The starting design is a 63-residue helical minibinder that does not settle into any reliable modelled position on its target, a DUF503 domain-containing protein.

Starting design: SAEFLKGLTQKQQEKFVEAAKAAIYMYLGLTYAGEEDEEILEEARKNIKEIADQLEETILTAN

Target: MVVSMIQLIFEIPDVESIKDKRKIVRSIKDKLHRQFHISAAEVDLQDSLSFAHIGGALVSNSRSFGESVLNKAFTMIEHEAPVRIQDVQIYSEEF

All structures and binding effects here are computed predictions, not measurements. Each round ranks a variant against the template, meaning the best design so far. Mutations are always in the binder.

Round 1. F16M replaces Phe16 in helix 2, whose contacts cannot be assigned in the unsettled starting design. Where does this variant stand in predicted binding?

Result: Far ahead, and it becomes the template. Met16 rests against the target's strand residues Met5 and Gly55. A flexible hydrophobic chain probably fits this surface better than a rigid ring.

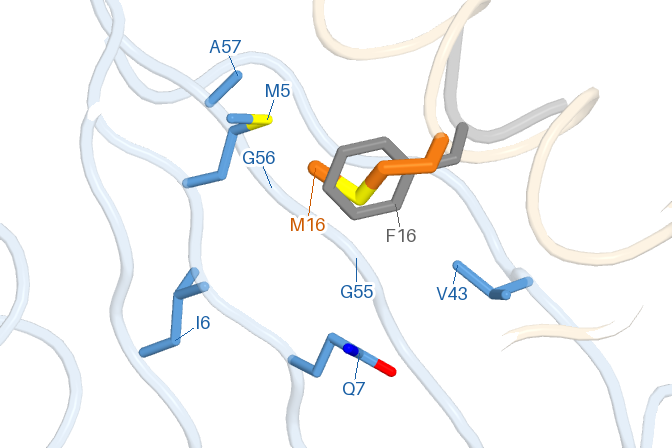
F16M, with the old side chain gray, the new one orange and target residues, including Met5 and Gly55, blue. Here and below, any dashes link polar atoms that lie close in one sampled model; the discussion ignores those that don't recur across predictions.

Round 2. E3K reverses the charge of Glu3 in helix 1, which only grazes target Gln89. Could it cost the binder some grip?

Result: Yes, the predicted grip loosens, so Glu3 stays. Lys3 finds no lasting partner, and neighbouring Phe4 loses its packing on target Ile6 and Ile90 and its backbone hydrogen bond to Gln7. The harm may be indirect, through a shift of helix 1.

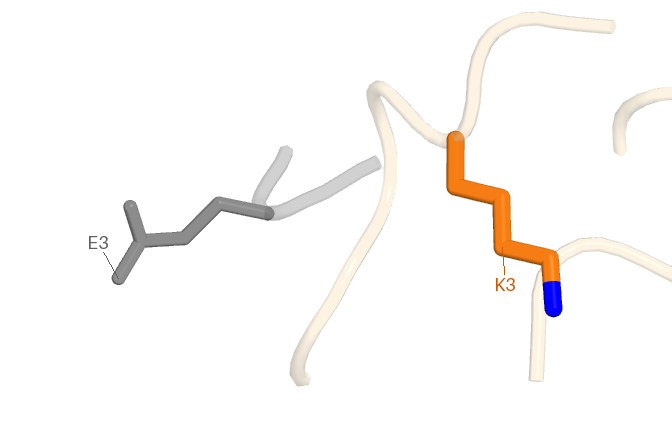
E3K with the two binders overlaid and no target residue near enough to draw.

Round 3. L8H puts histidine in place of Leu8, a loop residue lying against target Gln7. What is the verdict?

Result: Very unfavourable, with much weaker predicted binding, and Leu8 is kept. The variant cannot be placed reliably, suggesting that a polar ring is a poor substitute for leucine's packing in this loop.

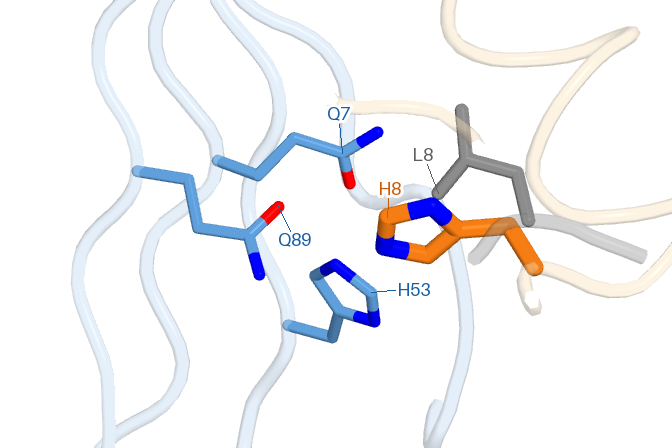
L8H beside target Gln7, His53 and Gln89.

Round 4. A19I enlarges Ala19 in helix 2, which touches target Ala40. Is this variant a poorer binder than the template?

Result: No, it is predicted to bind better and is carried forward. Ile19 covers target Ser39, Ala41, Gly55, Gly56 and Ala57, with a backbone hydrogen bond to Ser39. Such small residues probably leave room for a larger hydrophobic group. The gain comes despite lost contacts at binder Met16, Ala23 and Met26.

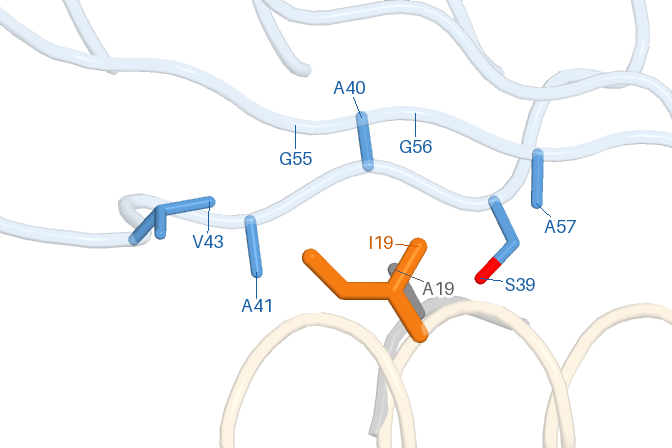
A19I among target Ser39, Ala40, Ala41, Gly55, Gly56 and Ala57.

Round 5. Q12F+I48W introduces two aromatic rings. Gln12 in helix 2 lies against target Val43, Asp44 and His53 and hydrogen-bonds to Asp44, while Ile48 in helix 3 touches target Met1. Is this a gain or a loss?

Result: A large predicted loss, and neither mutation is kept. Phe12 meets target Gln7, Val43 and His53 but gives up the hydrogen bond, and Trp48 reaches target Met1 and Val59. Binder Lys11 loses its salt bridge to Asp44, and Leu8 leaves Gln7. Depriving Asp44 of polar partners is a plausible cause, though either mutation could be responsible.

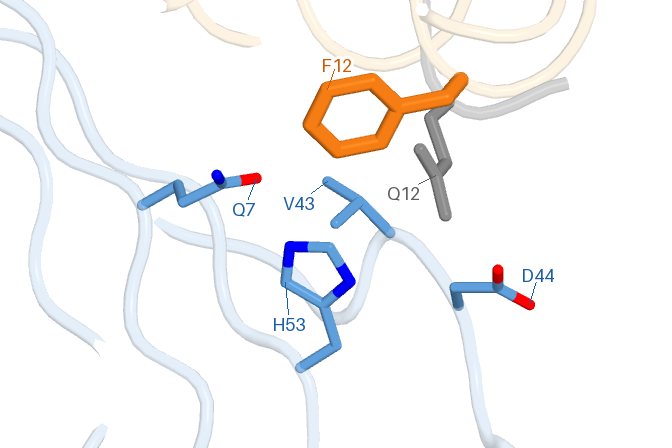
Q12F with target Gln7, Val43, Asp44 and His53.

Round 6. I59H changes Ile59 in helix 3, which just brushes target Met5. Does it affect binding?

Result: It seems to: modelled binding weakens, and the template stands. His59 hydrogen-bonds to target Glu93 and binder Met16 packs more widely, while Ile19 loses target Ala57. These contacts do not readily explain the decline, and a new hydrogen bond is no guarantee of improvement.

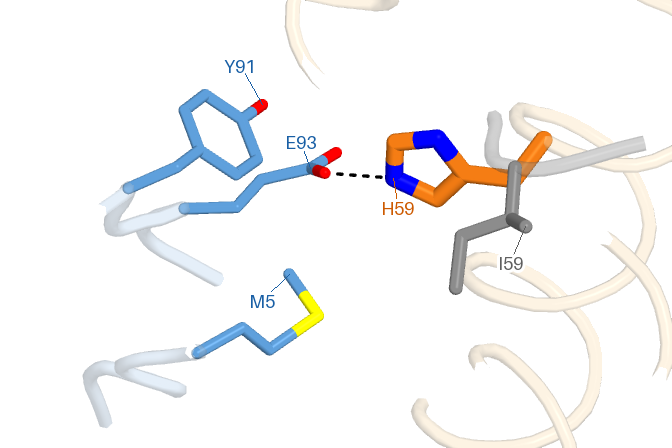
I59H near target Met5, Tyr91 and Glu93.

Round 7. K15A+I24F alters helix 2, trimming Lys15, which leans on target Val43, and enlarging Ile24, which sits on target Val3. Where does the pair stand against the template?

Result: Far behind in predicted binding, so it is dropped. No dependable arrangement emerges. Alanine may remove useful packing, or phenylalanine may crowd the interface, but the two effects cannot be separated.

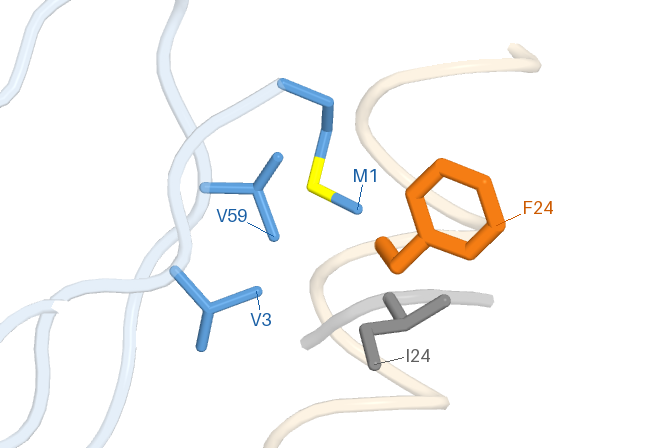
I24F with target Met1, Val3 and Val59.

Round 8. I51V+I59W changes helix 3 at Ile51, which contacts target Met1 and Phe95, and at Ile59, on the fringe of target Met5. Could the grip suffer?

Result: No, the predicted grip stays about as before, and the template is unchanged. Val51 keeps both partners, while Trp59 lies on target Met5 and Glu93 and hydrogen-bonds to the latter. Gains here and at binder Ser1 and Met16 may be offset by losses, including the salt bridge from Lys11 to target Asp44.

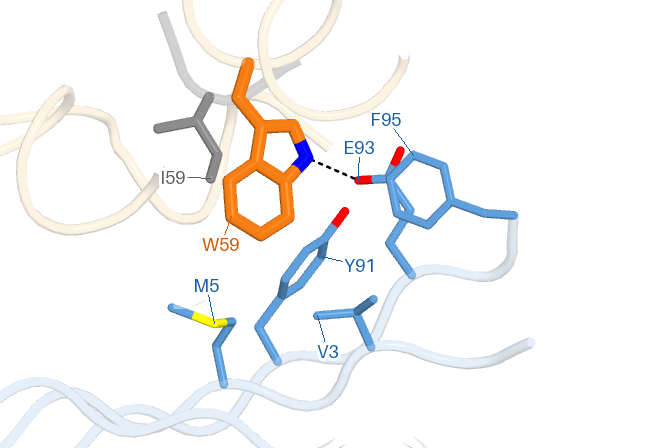
I59W among target Val3, Met5, Tyr91, Glu93 and Phe95.

Round 9. Q12E+A20V puts an acid in place of Gln12, the hydrogen-bond partner of target Asp44, and enlarges Ala20 in helix 2, which skims target Val3, Met5 and Ala57. What is the verdict?

Result: Unfavourable, with weaker computed binding, and both are set aside. Val20 meets target Met5. Glu12 hydrogen-bonds to target His53 but brings its negative charge close to Asp44. Repulsion is a likely contributor, although Val20 may share the blame.

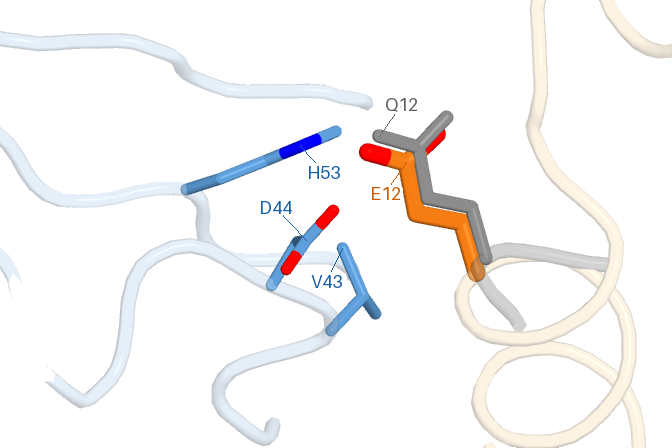
Q12E beside target Val43, Asp44 and His53.

Round 10. Q54W places tryptophan in helix 3 where Gln54 rests on target Phe95. Does this make a poorer binder?

Result: Yes, a far poorer one by prediction, so Gln54 remains. Trp54 still touches Phe95, and the contacts leave the drop unexplained. Putting one aromatic ring beside another does not automatically help.

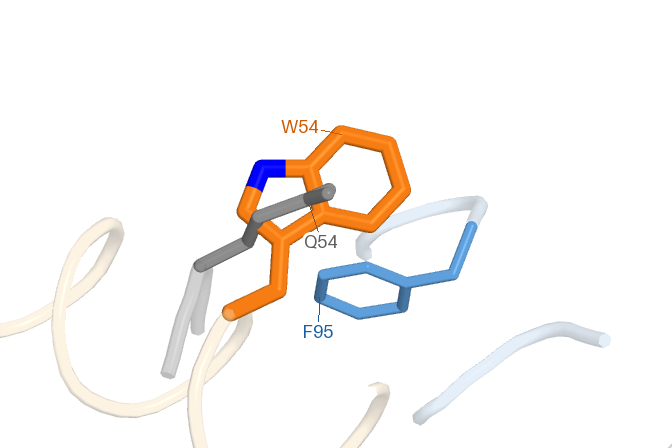
Q54W next to target Phe95.

Round 11. I19V shortens Ile19, which spans target Ser39, Ala41 and Gly55 through Ala57, by one carbon. Is that a gain or a loss?

Result: Seemingly neither, with similar predicted binding, and the template retains Ile19. Val19 keeps the backbone hydrogen bond to Ser39 and trades target Gly55 for Ala40, while binder Met16 picks up Gly55. Either branched hydrophobic side chain appears to suit this patch.

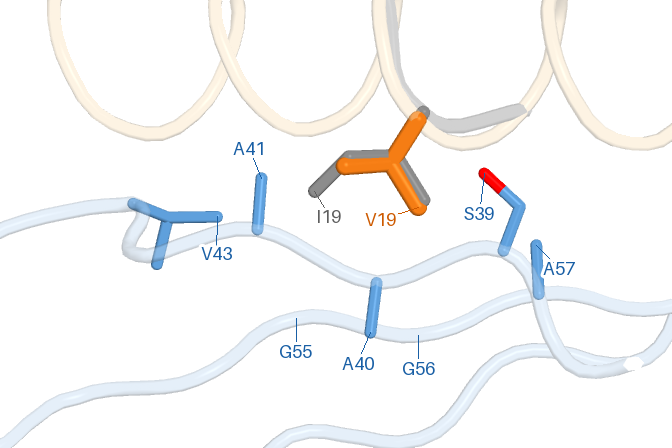
I19V among target Ser39, Ala40, Ala41, Gly55, Gly56 and Ala57.

Round 12. I24K substitutes lysine for Ile24, which packs against target Val3. Does binding change?

Result: It seems to: predicted binding weakens sharply, and the mutation is discarded. The binder no longer has a well-defined placement. Burying a charge against valine probably strips away water without offering a polar partner in return.

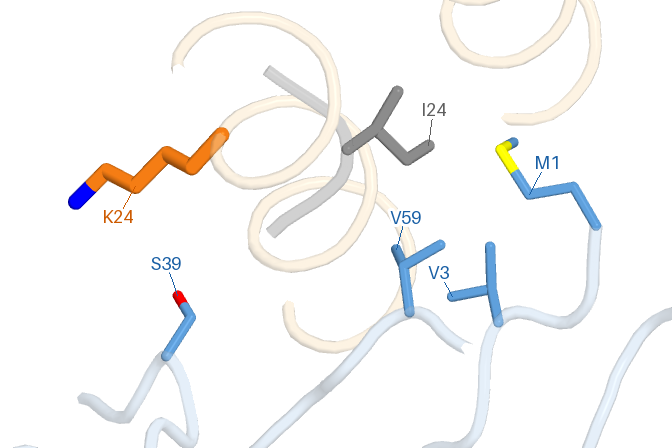
I24K overlaid on the template, with target Met1, Val3, Ser39 and Val59.

Round 13. F4K+I19R adds two positive charges. Phe4 in helix 1 contacts the target's strands at Met5 through Gln7 and Gln89 through Tyr91, with a backbone hydrogen bond to Gln7. Ile19 covers the patch around target Gly56. Where does this variant stand?

Result: Far behind the template in the prediction, and it goes no further. No trustworthy placement is found. Both mutations exchange well-packed hydrophobic groups for long charged chains, so either could be disruptive.

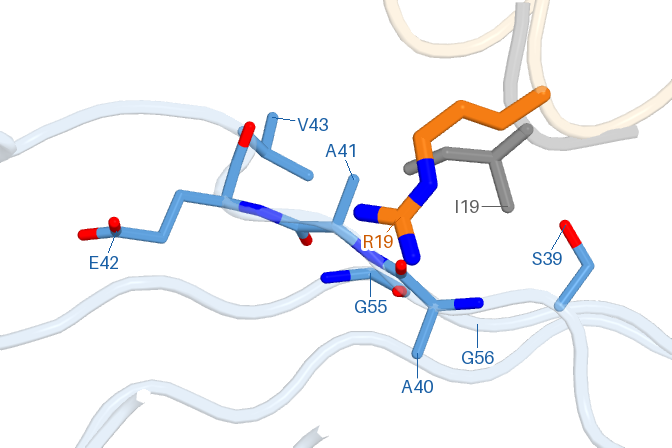
I19R overlaid on the template, with target Ser39 through Val43, Gly55 and Gly56.

Round 14. F4D alone replaces the Phe4 ring, which bridges the target strands carrying Ile6 and Ile90, with a short acid. Could it cost some grip?

Result: Yes, the modelled grip loosens, and Phe4 stays. Asp4 touches only target Tyr91, and binder Ile19 slips off target Ala57, though Met16 gains target Gln7. Aspartate is probably too small and polar to cover what the ring does.

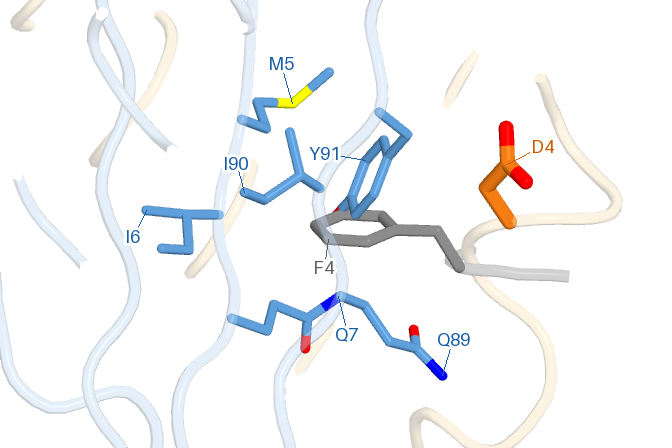
F4D with target Met5 through Gln7 and Gln89 through Tyr91.

Round 15. I48V trims Ile48, which touches target Met1. What is the verdict?

Result: Neutral. Predicted binding is essentially unchanged, and the template keeps Ile48. Val48 makes no persistent contact with the target, suggesting that this link to Met1 contributes little.

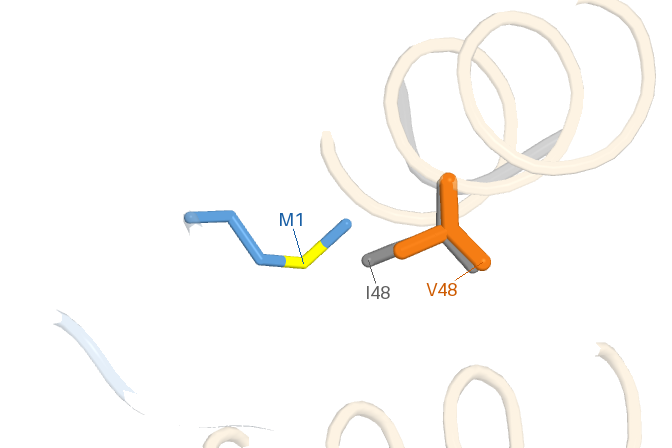
I48V near target Met1.

Round 16. A2N+I24L makes Ala2 in helix 1 polar and reshapes Ile24. The former scarcely reaches target Tyr91, and the latter sits on target Val3. Is this variant a poorer binder?

Result: No, it is predicted to bind better and becomes the template. Asn2 still only grazes Tyr91, while Leu24 reaches target Val59 as well as Val3. Target Gln7 loses its backbone hydrogen bond with binder Phe4 and its contact with Leu8. Leucine's shape may suit the two valines, but neither mutation is tested alone.

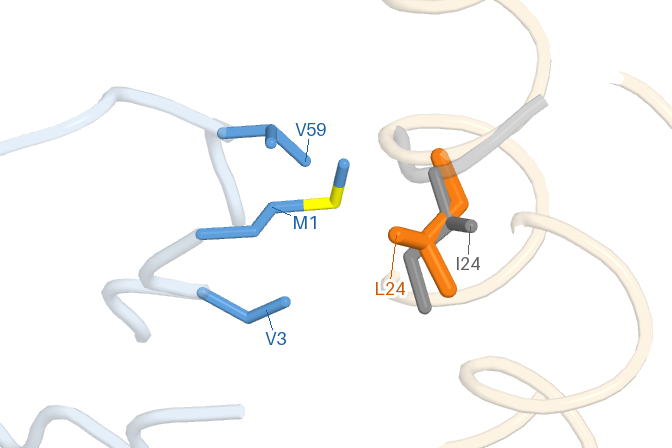
I24L with target Met1, Val3 and Val59.

The best design overall carries A2N+F16M+A19I+I24L. It has a confidently modelled interface and is predicted to bind far better than the starting design.

Final design: SNEFLKGLTQKQQEKMVEIAKAALYMYLGLTYAGEEDEEILEEARKNIKEIADQLEETILTAN

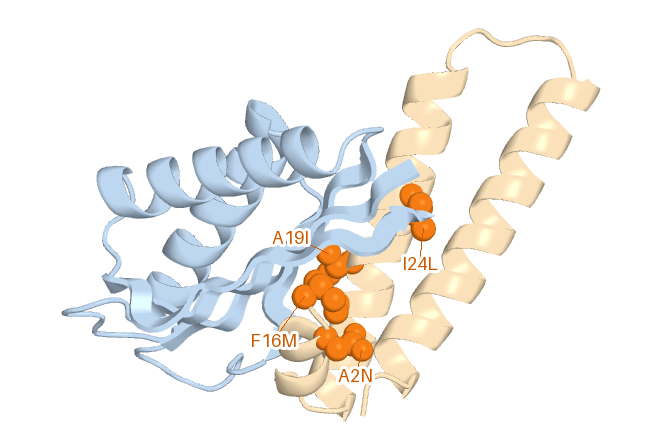
The final complex, with the target pale blue, the binder pale orange and the side chains of A2N+F16M+A19I+I24L as orange spheres.

Against this target, the predictions favour hydrophobic side chains sized to fit its strands. In binder helix 2, that means flexible methionine at 16 against target Met5, isoleucine or valine at 19 over the glycine and alanine patch, and an aliphatic residue at 24 beside target Val3 and Val59, where leucine does best in company with Asn2. In helix 1, Phe4 supplies a broad ring across two strands, while helix 3 adds Ile51, Gln54 and Leu55 around target Phe95. At the polar edge, the favoured design keeps Lys11 and neutral Gln12 as partners for target Asp44.

The predictions argue against charges at binder positions 4 and 24, histidine at 8 or 59, lysine at 3, phenylalanine at 16 and tryptophan at 54. Arginine at 19, phenylalanine at 24, and an acid or aromatic ring at 12 also look best avoided, though that evidence comes only from paired mutations.